# Designing a minibinder against a carboxymuconolactone decarboxylase-like protein

The target is a carboxymuconolactone decarboxylase-like domain-containing protein from Pseudomonadota.

Target sequence: MRLPLIPPSDLTSEQRPLYDDMRKGIAGNFNAFLVERDDGALMGPWNPWLHEPRIGKAIWDLTLAMTAEASLPDNVRQVAILVVGARFDAAYEIYAHIAVAERNGMTLERLATLVAGVKPTDFAPDESIAYDFAYALVRGGVLPEPLYRLAVQTFGQHGTSELIYLVGLYSLVSTTLNGFNVPVPERE

Starting binder: MEELTFQELFQEYRRLKENFLRSGGDPGALAILFDFVRRFIERLLERFPRPARPFRRRDDDDDDDDD

All structures and outcomes here are computed predictions, not laboratory measurements.

## T5→R/L33→M/F34→Q

In the starting binder, T5 rests against the target's E186, while L33 and F34, on the second helix, cover its A116 and T113.

This mutant ranks far worse. R5 and M33 keep the same partners, but Q34 only grazes the target. The binder moves, loosening its hold on the target's V115, I98 and Y95. Trading a phenyl ring for a polar amide may be costly, though any of the substitutions could be responsible.

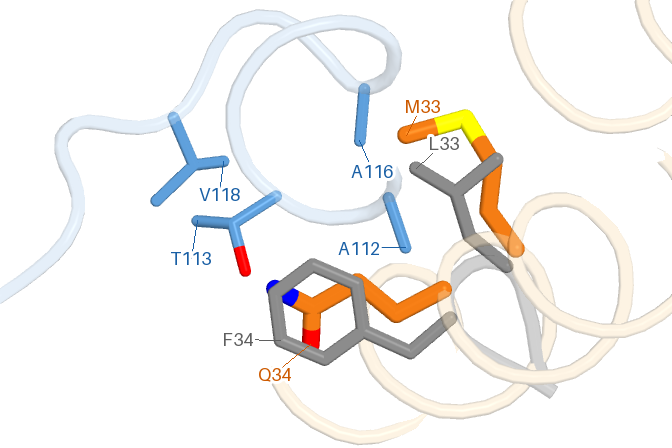
F34→Q and L33→M beside the target's A112, T113, A116 and V118, with old side chains gray, new ones orange and target residues blue. Dashes in these pictures mark polar contacts in a single prediction; the discussion ignores those that don't recur across predictions.

## F10→D

F10, on the binder's first helix, lies against the target's D89, A91 and I94.

Predicted affinity is far lower, and the model cannot place the binder with confidence. Aspartate probably fails twice over, removing hydrophobic cover from A91 and I94 and bringing a negative charge near D89.

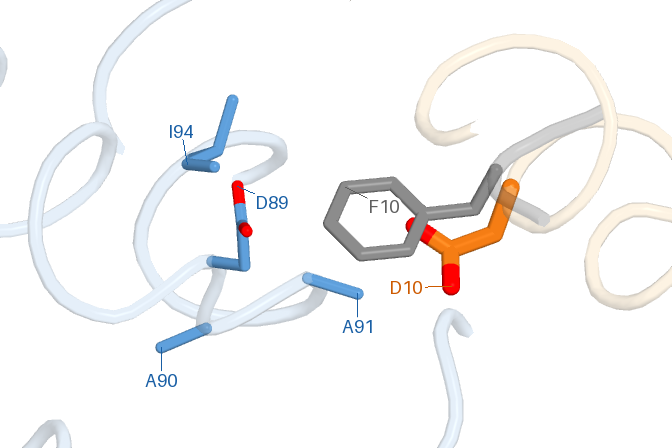
F10→D with the target's D89, A90, A91 and I94.

## L45→M/E46→D/R50→Y

The binder's L45, late in the second helix, touches the target's I98 and E102. E46 and R50 have no lasting partners.

The combination ranks worse. M45 keeps E102 but loses I98, D46 stays free, and Y50 just brushes the target's A32. The binder's I41 also slips off the target's V115. Poorer hydrophobic packing is a plausible cause, but no substitution is isolated.

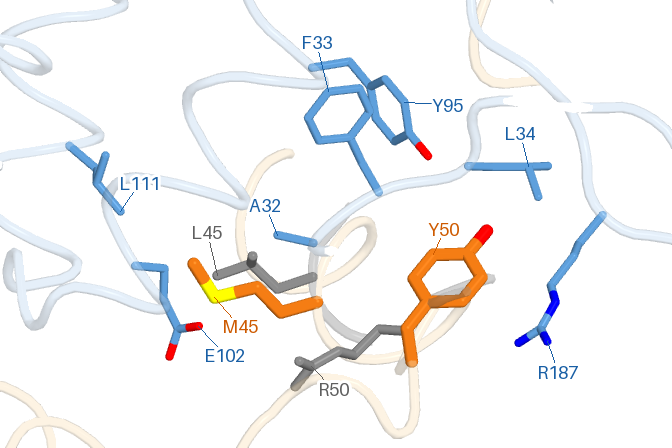
L45→M and R50→Y with target residues including A32, E102 and L111.

## F6→D/R38→P/F55→W

The binder's F6 sits against the target's V184 and E186, with a backbone hydrogen bond to the latter. R38 touches the target's L108 and forms a salt bridge with E109. F55 is uninvolved.

Predicted affinity drops sharply. D6 loses its hold, P38 touches the target's A112 instead, and W55 finds no partner. Both an acid near E186 and a proline within a helix are likely liabilities.

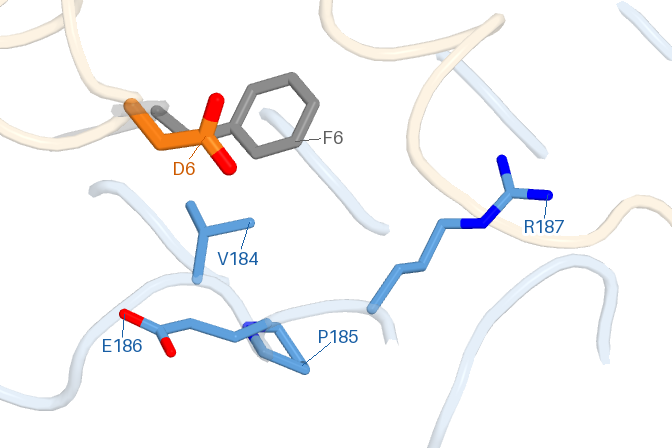
F6→D beside the target's V184, P185, E186 and R187.

## N19→A

N19 belongs to the binder's first helix and makes no consistent contact with the target.

The mutant ranks about the same, so the starting design remains the running best. A19 is just as uninvolved. Alanine generally favors helices, but no benefit shows here.

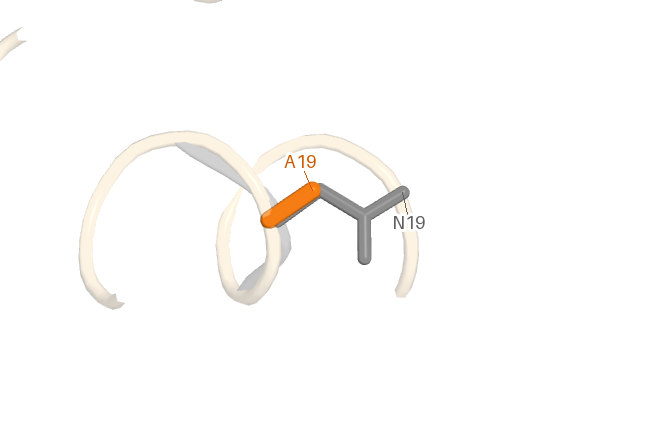
N19→A, with no target residue close enough to draw.

## E46→D/F48→Y/R56→K

F48, in the loop after the binder's second helix, touches the target's Y95. E46 is free, and R56 skims the target's G28.

Predicted affinity is essentially unchanged. Y48 keeps Y95, reaches the target's P185 and E186, and hydrogen-bonds to the P185 backbone. D46 and K56 stay peripheral. A new hydrogen bond need not pay off, perhaps because it replaces one with water.

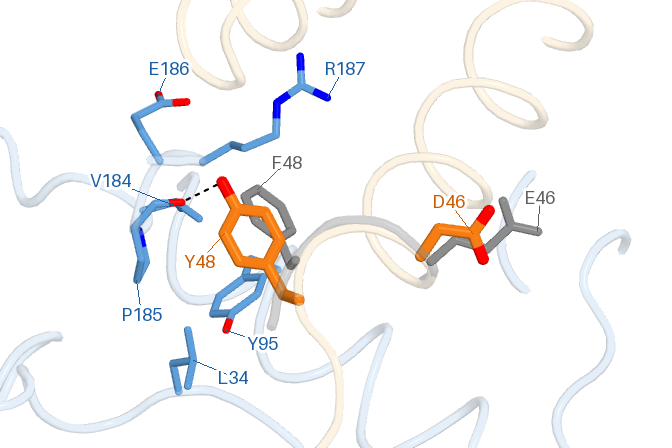
F48→Y and E46→D with target residues including Y95, P185 and E186.

## F6→M/L33→I/R57→Q

The binder's F6 meets the target's V184 and E186, L33 meets A116, and R57 has no regular partner.

The result ranks far worse. M6 keeps E186 but loses V184, I33 still touches A116, and Q57 stays free. As the binder moves, its R14 loses a salt bridge to the target's D89. Methionine may be a poor stand-in for the ring, or branched isoleucine may strain the helix.

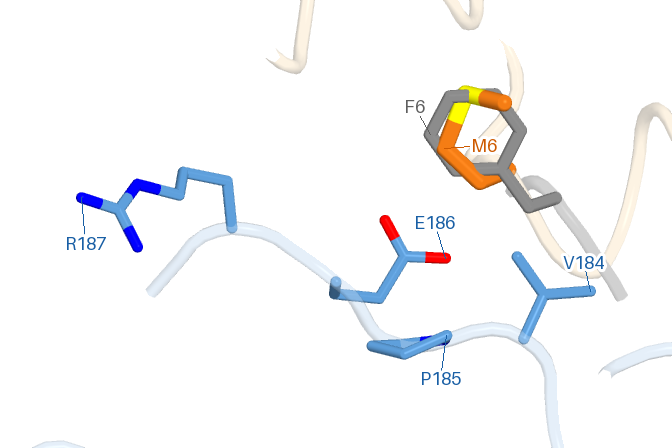
F6→M beside the target's V184, P185, E186 and R187.

## R47→H

R47 ends the binder's second helix and has no stable contact with the target.

Predicted affinity is higher, and this mutant becomes the running best. H47 settles against the target's R187, and the binder's F48 now reaches the target's I98, although the R14 salt bridge to D89 gives way to a backbone hydrogen bond. A compact, mostly neutral ring probably suits R187 better than another positive charge does.

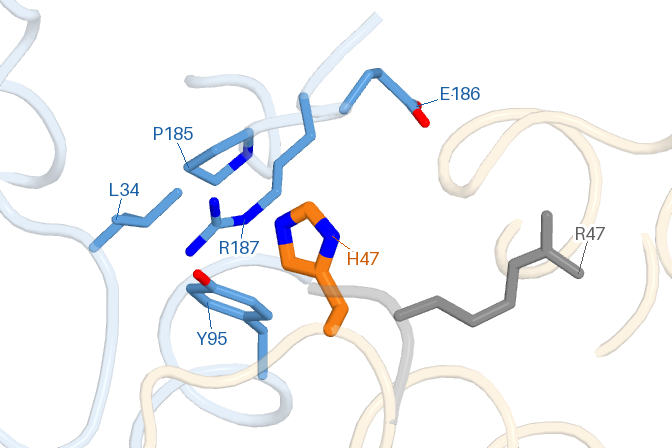
R47→H with target residues including Y95, P185, E186 and R187.

## R38→I/H47→R/F48→L

In the running best, R38 touches the target's L108, H47 touches R187, and F48 nestles among the target's F33, Y95, I98 and A99.

The ranking hardly moves. I38 adds contact with the target's A112, R47 only brushes R187, and L48 keeps all its partners except I98. Since histidine helped alone, the other substitutions may be offsetting its removal.

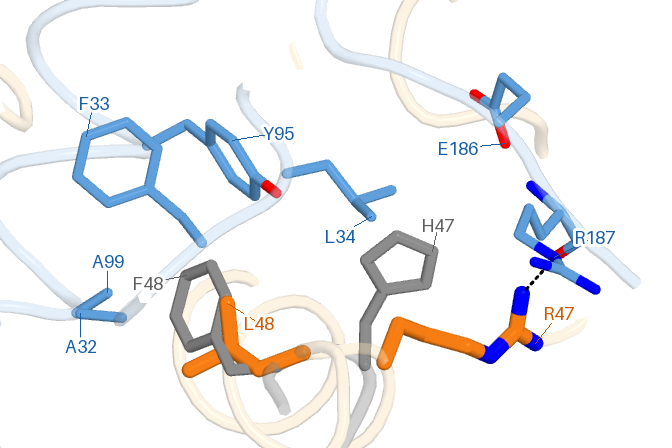
F48→L and H47→R with target residues including F33, Y95, A99 and R187.

## L45→F

The binder's L45 now leans on the target's E102.

Predicted affinity stays level. F45 also reaches the target's I98, L108 and L111, but the binder's I41 loses V115. The larger ring seems to fit at a neighbor's expense.

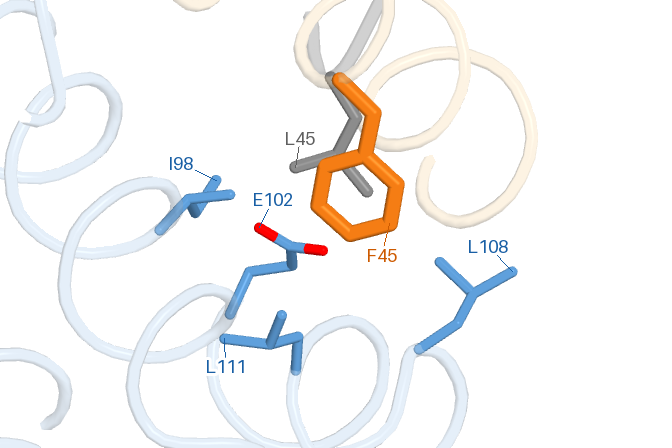
L45→F among the target's I98, E102, L108 and L111.

## F10→W

In the running best, F10 covers the target's A91 and I94.

Tryptophan ranks worse. It extends to the target's D89 and A90, but the binder's Y13 loses I94 and its F48 loses the target's F33. Together with the aspartate result, this suggests a site that wants a hydrophobic group of about phenylalanine's size.

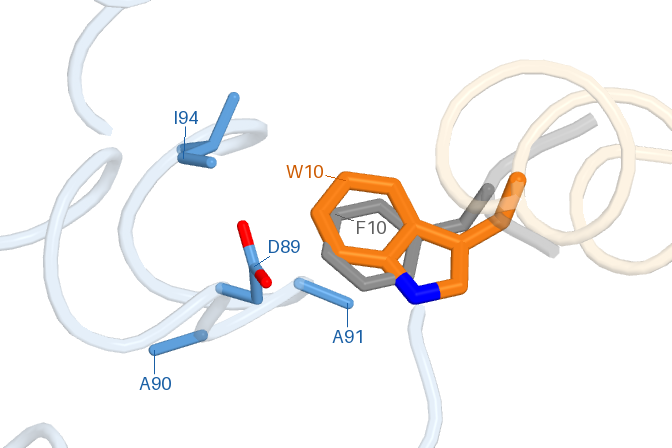
F10→W with the target's D89, A90, A91 and I94.

## P49→Q/P54→S/R56→Y

The binder's P49 touches the target's F33, while P54 and R56 lie farther along the tail, without firm contacts.

There is no real change in rank. None of the new residues holds on to the target. The binder's H47 gains a hydrogen bond to the target's Y95, while its R50 comes near the like-charged R187. The tail appears to contribute little.

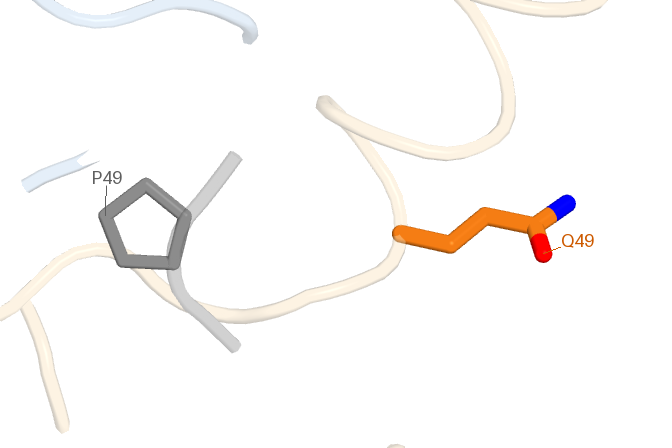
P49→Q, with the old binder laid onto the new pose and no target residue close enough to draw.

## L44→F/L45→F/H47→F

The binder's L44 lightly contacts the target's Y95 and I98, L45 meets E102, and H47 meets R187.

Predicted affinity is much lower. F44 presses on Y95 and I98, F45 moves to the target's A99, and F47 makes a backbone hydrogen bond with R187. The repositioned binder loses the contacts between its F6 and the target's E186. L45→F was harmless alone, so the other rings, or their combined bulk, are the likely problem.

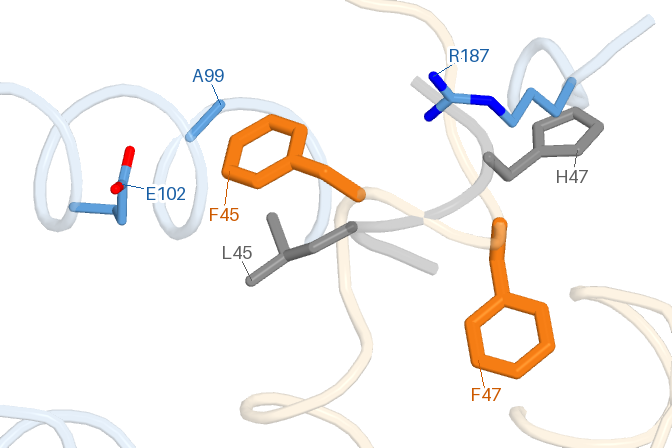
H47→F and L45→F near the target's A99, E102 and R187, with the old binder laid onto the new pose.

## G25→R/I41→L/F48→I

G25, in the loop between the binder's helices, has no partner. I41 sits among the target's I98, L108, L111, A112 and V115, and F48 touches the target's F33, Y95, I98 and A99.

This mutant ranks better and takes over as the running best. R25 hydrogen-bonds to the backbone of the target's G117, L41 fills the same hydrophobic patch, and I48 keeps Y95 and A99. The binder's L30 gains the target's V118, and the R14 salt bridge to D89 returns. The new loop contact and leucine's preference for helices could both help, but the credit cannot be divided.

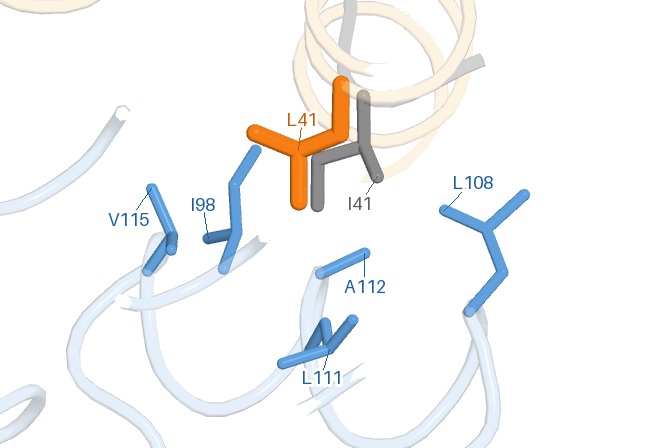
I41→L among the target's I98, L108, L111, A112 and V115.

## F10→W/F36→Y/R56→Y

The binder's F10 still covers the target's A91 and I94, while F36 and R56 make no sustained contact.

Predicted affinity falls steeply. W10 again spreads to the target's D89 and A90, and the binder's Y13 again loses I94. Neither new tyrosine engages the target. Tryptophan probably explains part of the loss, but the contacts do not explain why it is larger this time.

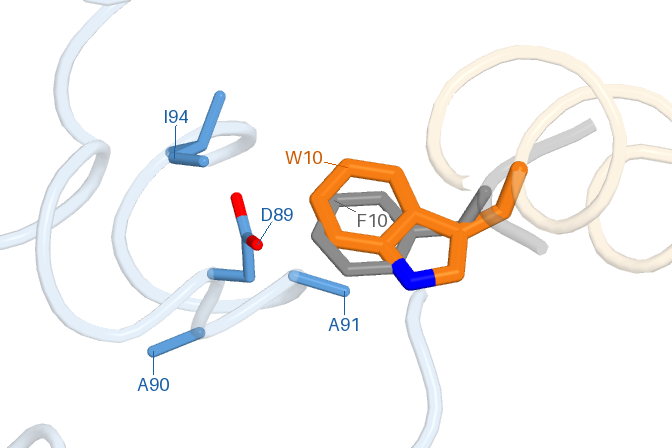
F10→W beside the target's D89, A90, A91 and I94.

## The overall best

The best design carries G25→R/I41→L/R47→H/F48→I. It ranks far better than the start, and its interface is predicted with confidence.

Final binder: MEELTFQELFQEYRRLKENFLRSGRDPGALAILFDFVRRFLERLLEHIPRPARPFRRRDDDDDDDDD

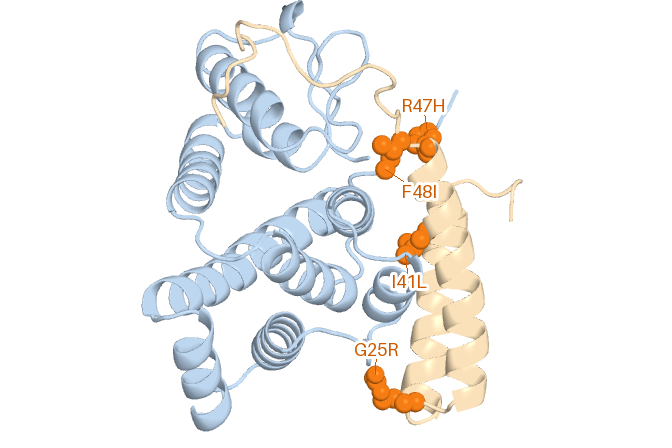
The final complex, with the target pale blue, the binder pale orange and side chains that differ from the start as orange spheres.

## What this target wants

The predictions favor two helices with closely fitted hydrophobic faces. On the first, keep F10 over the target's A91 and I94, avoiding both aspartate and tryptophan. F6, against the target's V184 and E186, also looks worth keeping, though it was only replaced in combinations. In the modelled complex, the binder's Y13 covers the target's I94 and V115, while R14 and K17 supply positive charge for D89.

On the second helix, the best design places aliphatic L41 in the patch formed by the target's I98, L108, L111, A112 and V115, supported by the binder's V37, L44 and L45. Mutants that altered the binder's L33 or F34, near the target's A116 and T113, ranked far worse, albeit with other substitutions present.

At the edges, the predictions prefer histidine at binder position 47, beside the target's R187, and accept several hydrophobic side chains at 48, against Y95. Arginine at 25 may help by reaching the target's G117 backbone. They argue against acids at binder positions 6 and 10, proline within the second helix, and crowding that helix's end with rings. Extra contacts alone are a poor guide, since a bulkier residue can cost its neighbors theirs.